The target is a TerB family tellurite resistance protein from an Acidobacteriota bacterium.

Target sequence: MDIPLAERGNYYRGLLVLIRKDRVISARERDLMIRLGQGLDFDPRFCEGVIDEVLKNPHIKSKPMKFSDPGIARLFVRDALMIAGIDGEIHPDEWTWIRAVARKNGLTDREIGDGAGSPPPVEPFPG

Starting binder sequence: SEEEEEEEKKEVIKEFRELAKELEKRGTPFAKKLVEMIREYIELMKKGNIDYEDARENIRIFIKGFYAMEAEEEEEEEEEQ

Here is the predicted structure of the unmutated complex.
């Protein structure tokens, strides 16, 4: 898939905003972000600098973003869910933000659920 | 107001054009990629397809990443000499 360069920038920043919610990322998240940046044709050292800037700058806004194409938005949601879940369960704040991005881009909850895989961890069935 | 927002967007577009000119002087492959990205952001802002504040934040972040990359490349070259 050929994603315009401005959209690749939007995409990458969106993922960084997602994972820096508490201003700390795991080593696995950092490694994954660098690998994703390389897949977008970004130099790893550029990616390191961008990650560090996003983590250290309290003024960076975290508003859900709009992409030019719903197809790009679907890819973003899939990668965002993968990253958010890499260390285990997806934090509720991450879920909320990802769903907000999806809604801003015209995706339905069904499209997100079907593409994201399983529902939240199973609650005990009530008697 | 709408007039204030339009003036701010024009200021951001001007900022982006100046950044693109500076990056073109660098001439490196990644600088050219950033110039291309900046120009795409300008067109998106003109069309109203991206919030100009989001575009400004994105590019400011990416410029810092670019300078960090160049600083590391310069250190590697000096150590190899």
């Amino acid at each position: 898939m050929d994603i315009p360069l401005a959209e690749r920038g939007n995409y990458y920043r969106g993922l960084l905003v997602l994972i820096r919610k508490d201003r700390v990322i795991s080593a696995r998240e950092r490694d994954l972000m660098i690998r994703l940046g390389q897949g977008l044709d970004f130099d790893p050292r550029f990616c390191e600098g961008v990650i560090d800037e996003v983590l250290k700058n309290p003024h960076i806004k975290s508003k859900p973003m709009k992409f030019s194409d719903p197809g790009i938005a679907r890819l973003f949601v899939r990668d965002a869910l993968m990253i958010a879940g890499i260390d285990g369960e997806i934090h509720p704040d991450e879920w909320t933000w990802i769903r907000a991005v999806a809604r801003k881009n015209g995706l339905t909850d069904r499209e997100i659920g079907d593409g994201a895989g399983s529902p939240p961890p199973v609650e005990p069935f009530p008697g | 107001s709408e007039e204030e927002e339009e003036e701010e967007k024009k200021e951001v577009i001007k900022e982006f054009r100046e950044l693109a000119k500076e990056l073109e002087k660098r001439g490196t492959p990644f600088a050219k990629k950033l110039v291309e990205m900046i120009r795409e952001y300008i067109e998106l802002m003109k069309k109203g397809n991206i919030d100009y504040e989001d575009a400004r934040e994105n590019i400011r972040i990416f410029i810092k990443g670019f300078y960090a990359m160049e600083a590391e490349e310069e250190e590697e070259e000096e150590e190899e000499q």

All structures and outcomes here are computed rather than measured, and real binding may differ.

## Variant 1: Tyr41→Gln and Lys64→Glu

The binder's Tyr41, on helix 2, rests against target Ala6 and hydrogen-bonds to its backbone, while Lys64, on helix 3, lies against target Glu53. For these swaps, the predicted outcome is a large loss of affinity. No reliable bound arrangement emerges. Glutamate may be repelled by Glu53, but the swaps cannot be separated.

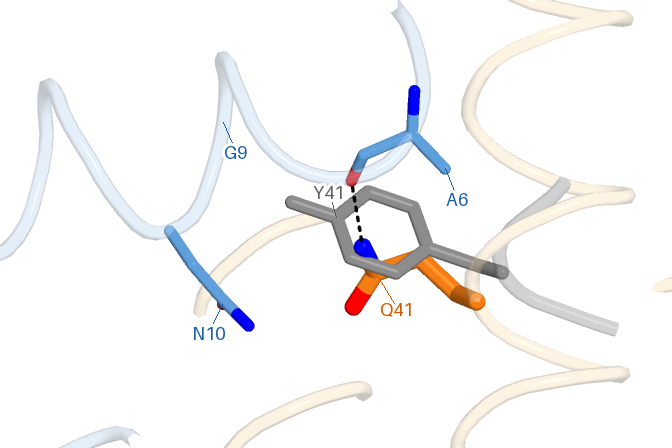
Tyr41→Gln near target Ala6, Gly9 and Asn10, with the old side chain gray, the new one orange and target residues blue. Each close-up shows one of several predicted models, with close polar atoms joined by dashes; the text follows the consensus of the predictions, so the two can differ.

## Variant 2: Phe66→Met

Phe66, on binder helix 3, only grazes target Phe46. On this prediction, methionine would make binding weaker. It grazes Phe46 too, but the binder's Leu34 loses contact with that ring, and new salt bridges elsewhere do not compensate. Phe66 may help support neighboring side chains.

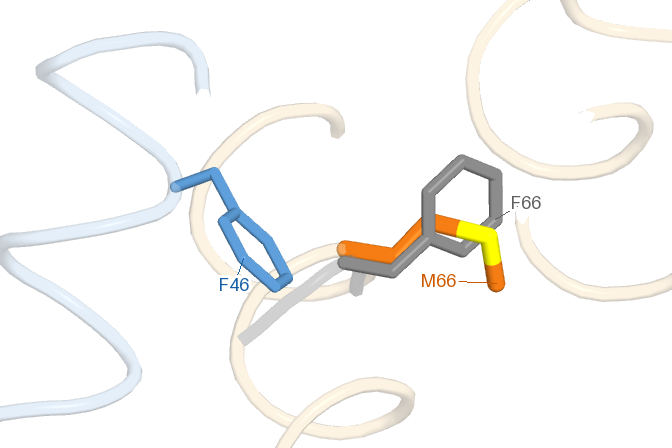
Phe66→Met beside target Phe46.

## Variant 3: Phe30→Leu, Tyr41→Leu and Lys64→Ser

Phe30, on binder helix 2, leans on target Phe46, while Tyr41 meets target Ala6 and Lys64 meets target Glu53. Against the current lead, still the starting design, this variant is predicted to be a poorer binder. Its placement is too uncertain to reveal which swap is responsible.

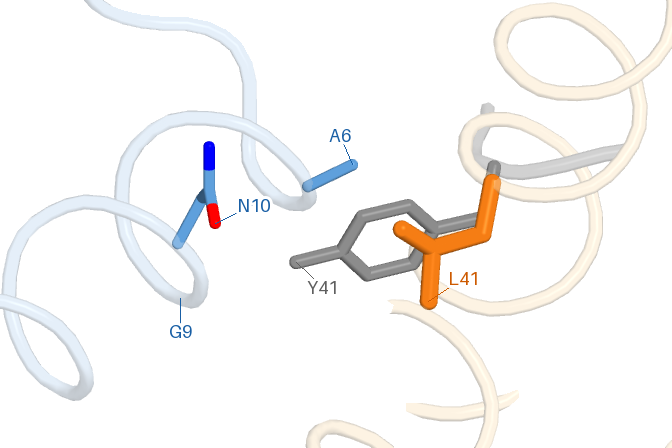
Tyr41→Leu near target Ala6, Gly9 and Asn10.

## Variant 4: Lys33→Ile, Tyr41→Lys and Glu57→Asp

The binder's Lys33 touches target Leu5 and forms a salt bridge and backbone hydrogen bond with target Asp41. Binder Glu57 pairs with target Arg13 and bonds to the backbone of target Lys61, while Tyr41 meets Ala6. With these swaps, the target is expected to find the binder a much looser partner. The complex cannot be modelled dependably. Isoleucine cannot form a salt bridge and aspartate has less reach than glutamate, and either could contribute.

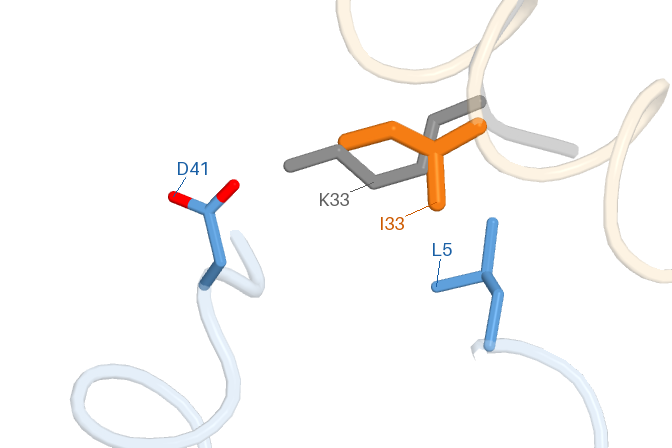
Lys33→Ile near target Leu5 and Asp41, with the variant laid onto the earlier design's pose.

## Variant 5: Asn58→Thr

Asn58, on binder helix 3, hydrogen-bonds to target Asn10 and Arg13. The predicted result of threonine is a gain of affinity. It keeps these bonds and adds contact with target Gly9, probably because a compact, branched side chain fits the space beside glycine. Binder Asp54 also takes over the Arg13 salt bridge from Glu57. This variant becomes the lead.

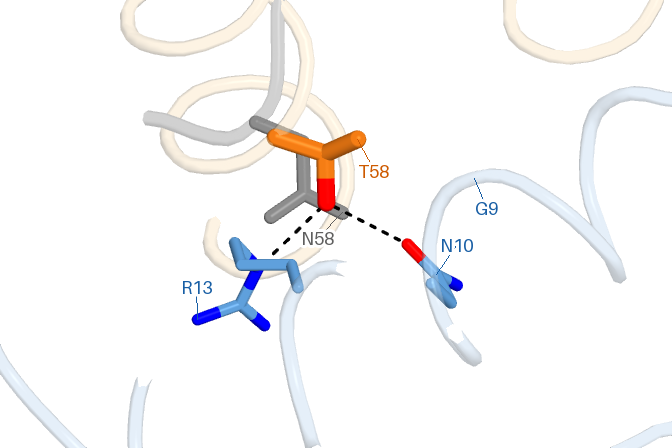
Asn58→Thr beside target Gly9, Asn10 and Arg13.

## Variant 6: Glu40→Ile and Ile61→Phe

The binder's Glu40 hydrogen-bonds to the backbone of target Leu5 and Ala6, and its Ile61 nestles among target Arg13, Val50, Val54 and Ile60. On this prediction, the swaps would make binding much weaker. Ile40 touches Leu5 and Ala6 but cannot replace the hydrogen bonds, and Phe61 retains only Ile60. Lost backbone bonding and a poorly fitting ring are both plausible causes.

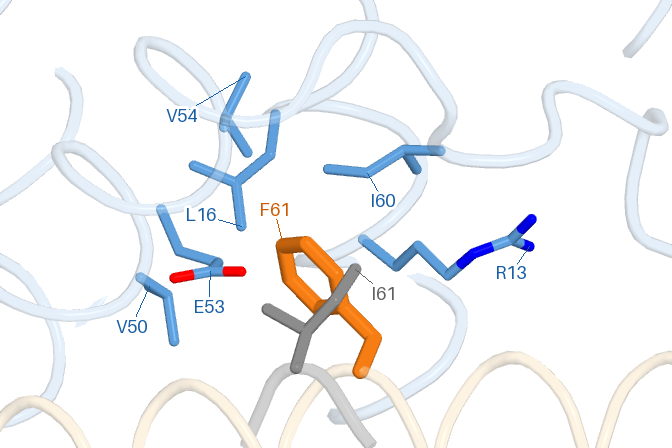
Ile61→Phe among target Arg13, Val50, Val54 and Ile60.

## Variant 7: Thr58→Tyr and Phe66→Tyr

The binder's Thr58 sits against target Gly9 and bonds to Asn10 and Arg13, while Phe66 skims target Phe46. Compared with the current lead, this variant is predicted to bind less well. Tyr66 still skims Phe46. Tyr58 touches Asn10 and Arg13 without hydrogen bonding, and binder Asp54 loses its salt bridge to Arg13. Bulk at 58 may disrupt this polar network, although that swap is not tested alone.

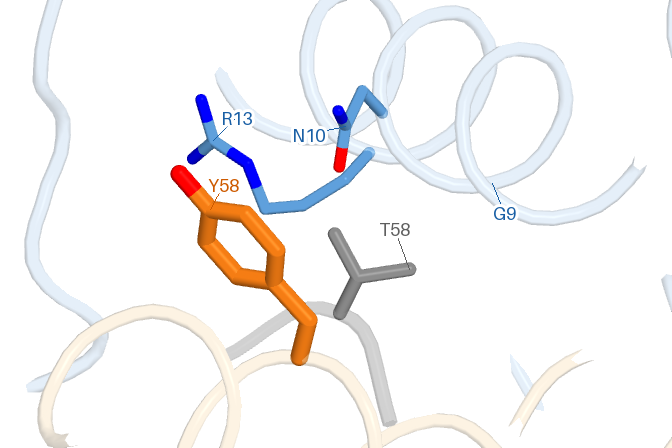
Thr58→Tyr beside target Gly9, Asn10 and Arg13.

## Variant 8: Met37→Trp

Met37, on binder helix 2, reaches target Leu5, Gly9 and Phe42. If tryptophan is introduced, the target is expected to find a far looser partner. Trp37 keeps Leu5 and Phe42 but loses Gly9, and binder Lys33 parts from Leu5. The rigid ring system probably cannot follow a recess that suits flexible methionine.

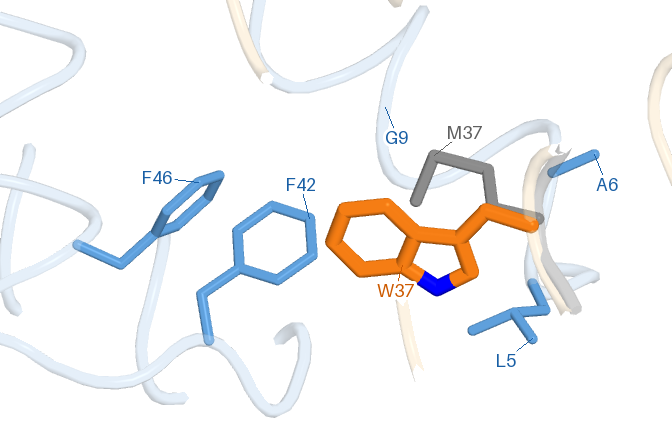
Met37→Trp near target Leu5, Gly9 and Phe42.

## Variant 9: Phe62→Gln

Phe62, on binder helix 3, contacts target Gly9, Tyr12, Phe42 and Phe46. For glutamine, the prediction is a large loss of affinity. Only the Phe46 contact survives, and binder Met37 loses Gly9. A polar amide seems poorly suited to this largely aromatic patch, where it would shed water for little return.

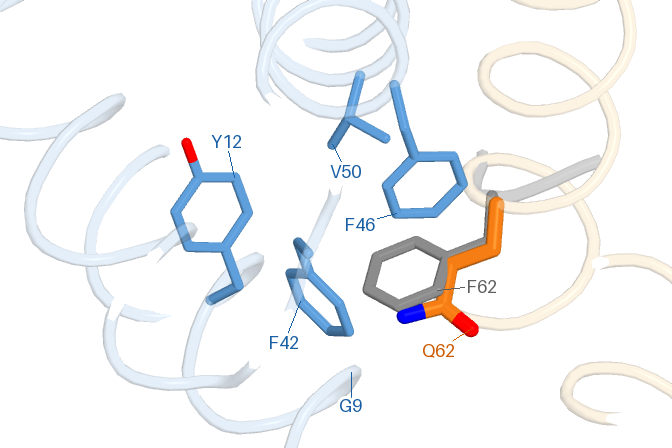
Phe62→Gln among target Gly9, Tyr12, Phe42 and Phe46.

## Variant 10: Phe30→Met and Phe62→Met

The binder's Phe30 and Phe62 both touch target Phe42 and Phe46, and Phe62 also reaches Gly9 and Tyr12. On this prediction, the methionines would make binding stronger. Met30 keeps its predecessor's partners and adds target Asp43, while Met62 retains Gly9, Tyr12 and Phe46. Flexible nonpolar chains may settle better around the target's rings, though neither swap can be credited alone. Both are carried into the new lead.

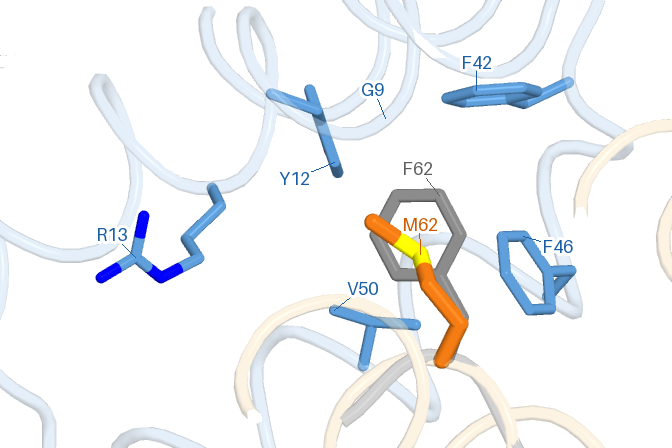
Phe62→Met among target Gly9, Tyr12, Phe42 and Phe46.

## Variant 11: Met30→Gln and Asp51→Glu

The binder's Met30 lies against target Phe42, Asp43 and Phe46, and Asp51, in a binder loop, forms a salt bridge with target Lys63. Against the current lead, the variant is predicted to be a poorer binder. Gln30 bonds to the Asp43 backbone but gives up Phe42, and Glu51 finds no stable partner. A hydrogen bond may be a poor exchange for nonpolar contact at position 30.

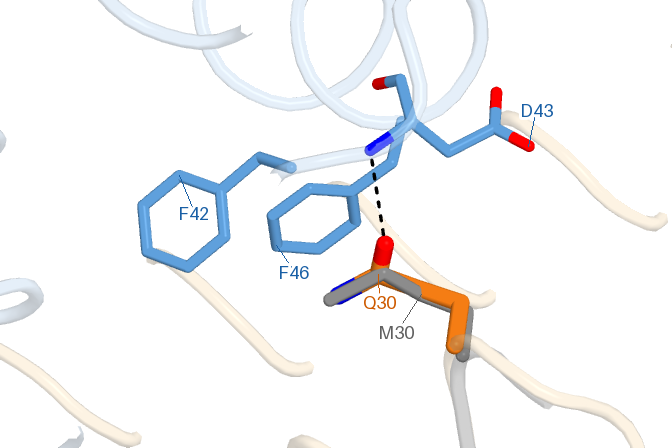
Met30→Gln beside target Phe42, Asp43 and Phe46.

## Variant 12: Glu40→Lys and Ile61→Tyr

The binder's Glu40 bonds to the backbone of target Leu5 and Ala6, while Ile61 touches target Arg13 and Ile60. With these swaps in place, the target is expected to find a much looser partner. Lys40 merely brushes Ala6. Tyr61 gains contacts, including backbone bonds to target Gly9 and Arg13, but binder Glu57 loses its hold on target Ile60 and Lys61. The ring's new contacts may come at its neighbor's expense, and the lost bonds at 40 could also be to blame.

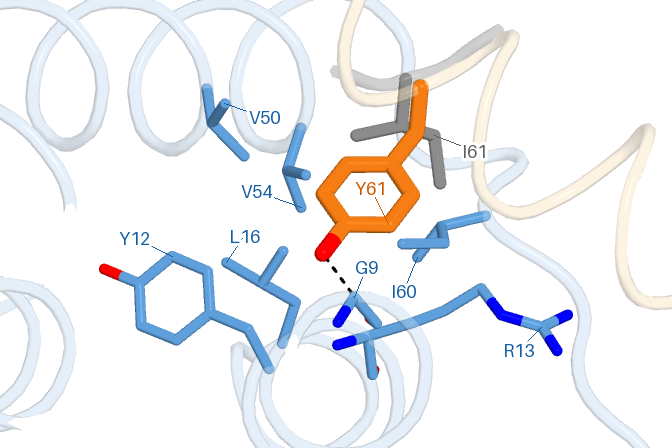
Ile61→Tyr among target Gly9, Arg13, Leu16, Val50 and Ile60.

## Variant 13: Tyr41→Val, Asp54→Tyr and Met69→Leu

In the current lead, Tyr41 bonds to target Ala6 and Asn10, Asp54 pairs with target Lys63, and Met69 lies against target Arg45 and Phe46. The predicted outcome is essentially no change in affinity. Val41 keeps only a nonpolar contact with Ala6, Tyr54 spreads across target Asn10, Arg13, Lys63 and Met65, and Leu69 preserves methionine's contacts. Gains and losses may cancel, and the swaps are not retained.

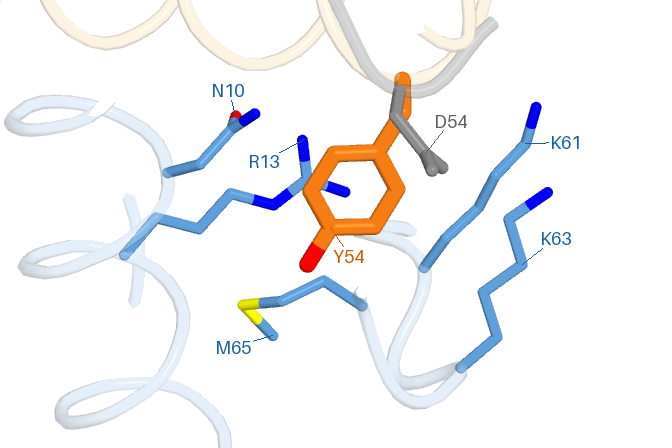
Asp54→Tyr near target Asn10, Arg13, Lys63 and Met65.

## Variant 14: Glu40→Phe, Glu57→Pro and Glu73→Lys

The binder's Glu40 bonds to the target backbone at Leu5 and Ala6, while Glu57 and Glu73 form salt bridges with target Arg13 and Arg45, respectively. On this prediction, the swaps would weaken binding. Phe40 touches Ala6 without bonding to it, and Pro57 and Lys73 hardly engage the target. Removing acids opposite arginines is a likely cost, and proline may also strain helix 3.

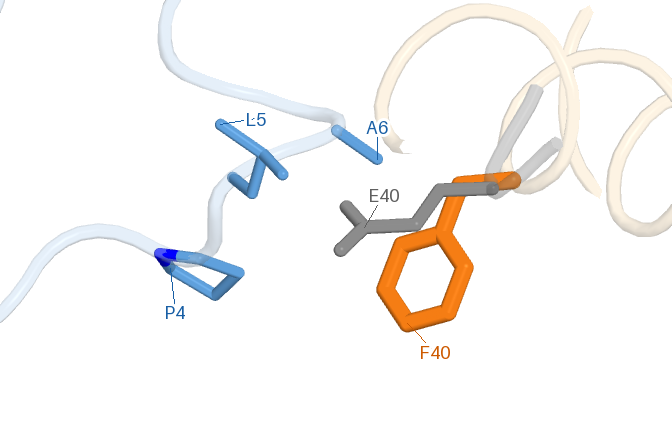
Glu40→Phe beside target Pro4, Leu5 and Ala6.

## Variant 15: Asp51→Glu

This swap now appears alone, replacing the binder loop residue that pairs with target Lys63. Relative to the current lead, binding is predicted to be about unchanged, and the lead stays. Glu51 makes no lasting contact, so the salt bridge appears dispensable. This points to Met30→Gln as the main liability in variant 11.

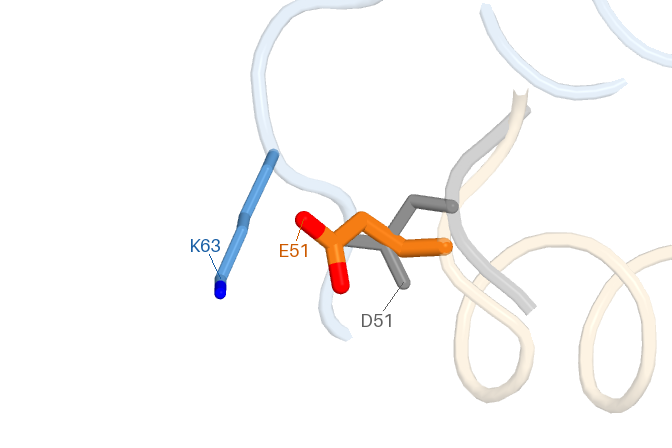
Asp51→Glu near target Lys63.

## Variant 16: Tyr41→Asn, Asp51→Glu and Glu79→Leu

The binder's Tyr41 engages target Ala6 and Asn10, Asp51 pairs with target Lys63, and Glu79, late in helix 3, has no steady partner. If these swaps are made, the target is expected to find the binder a tighter partner. Asn41 keeps the Ala6 backbone bond, Glu51 reaches target Lys104, and Leu79 makes no stable contact. Binder Leu44 and Asn49 now meet target Ser68. The smaller residue at 41 may allow this shift, but its contribution is not isolated. All three swaps enter the lead.

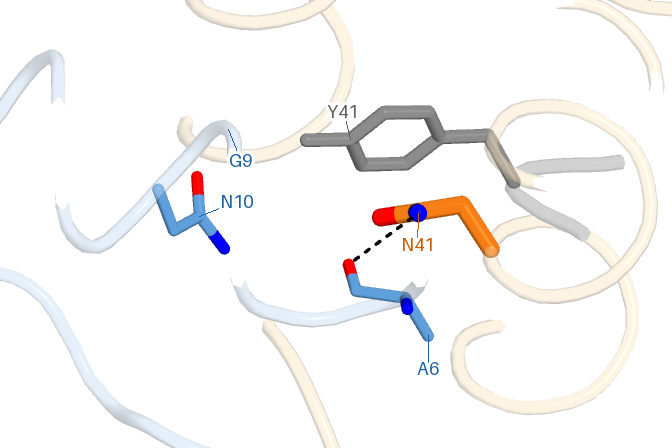
Tyr41→Asn near target Ala6, Gly9 and Asn10.

## Variant 17: Lys64→Asn

The binder's Lys64 forms a salt bridge with target Glu53. For asparagine, the prediction is little or no change in affinity. Asn64 stays against Glu53 and hydrogen-bonds to it, suggesting that a neutral donor can stand in for the charge. The lead keeps lysine.

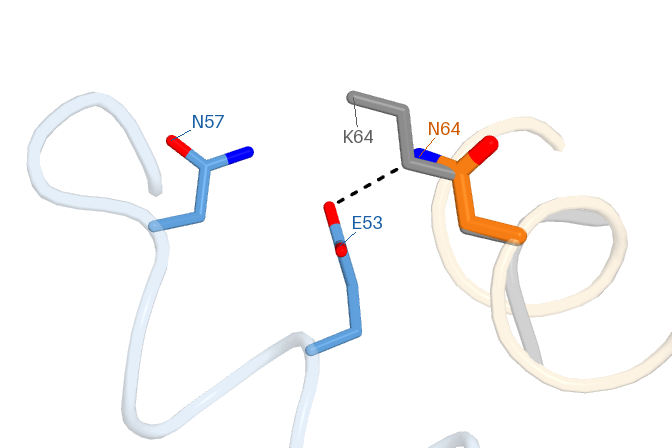
Lys64→Asn near target Glu53 and Asn57.

## What the predictions favor

The best design is variant 16, which carries Phe30→Met, Tyr41→Asn, Asp51→Glu, Asn58→Thr, Phe62→Met and Glu79→Leu. Its interface is confidently modelled, and it is predicted to bind far better than the starting design.

Final binder sequence: SEEEEEEEKKEVIKEFRELAKELEKRGTPMAKKLVEMIRENIELMKKGNIEYEDARETIRIMIKGFYAMEAEEEEEEELEQ

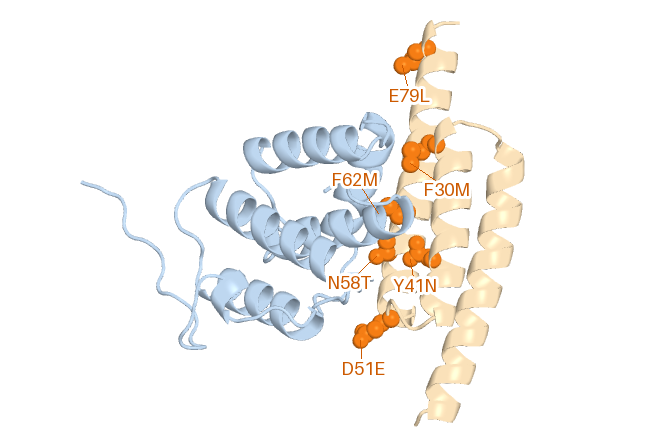
The final complex, with the target pale blue, the binder pale orange and side chains that differ from the start as orange spheres.

The predictions favor flexible nonpolar side chains over the target's Leu5, Gly9, Phe42 and Phe46. Binder methionines at 30, 37 and 62 cover this surface, with Leu34 and Phe66 beside Phe46. Glutamine at 30 or 62, tryptophan at 37 and methionine at 66 are disfavored.

Near target Asn10 and Arg13, the preference is for compact residues: threonine at binder position 58 and isoleucine at 61. Aromatic rings at either position appear only in variants predicted to bind less well, though always alongside other swaps.

Around this core, the models favor polar partners: binder Glu40 and Asn41 for the target backbone at Ala6, Lys33 for target Asp41, acids at 54, 57 and 73 for target Arg13 and Arg45, and a hydrogen-bond donor at 64 for target Glu53. Much of this evidence comes from combined swaps, but every variant that replaces Glu40 is predicted to lose affinity. Overall, the predictions favor a close fit that preserves these polar contacts over added bulk.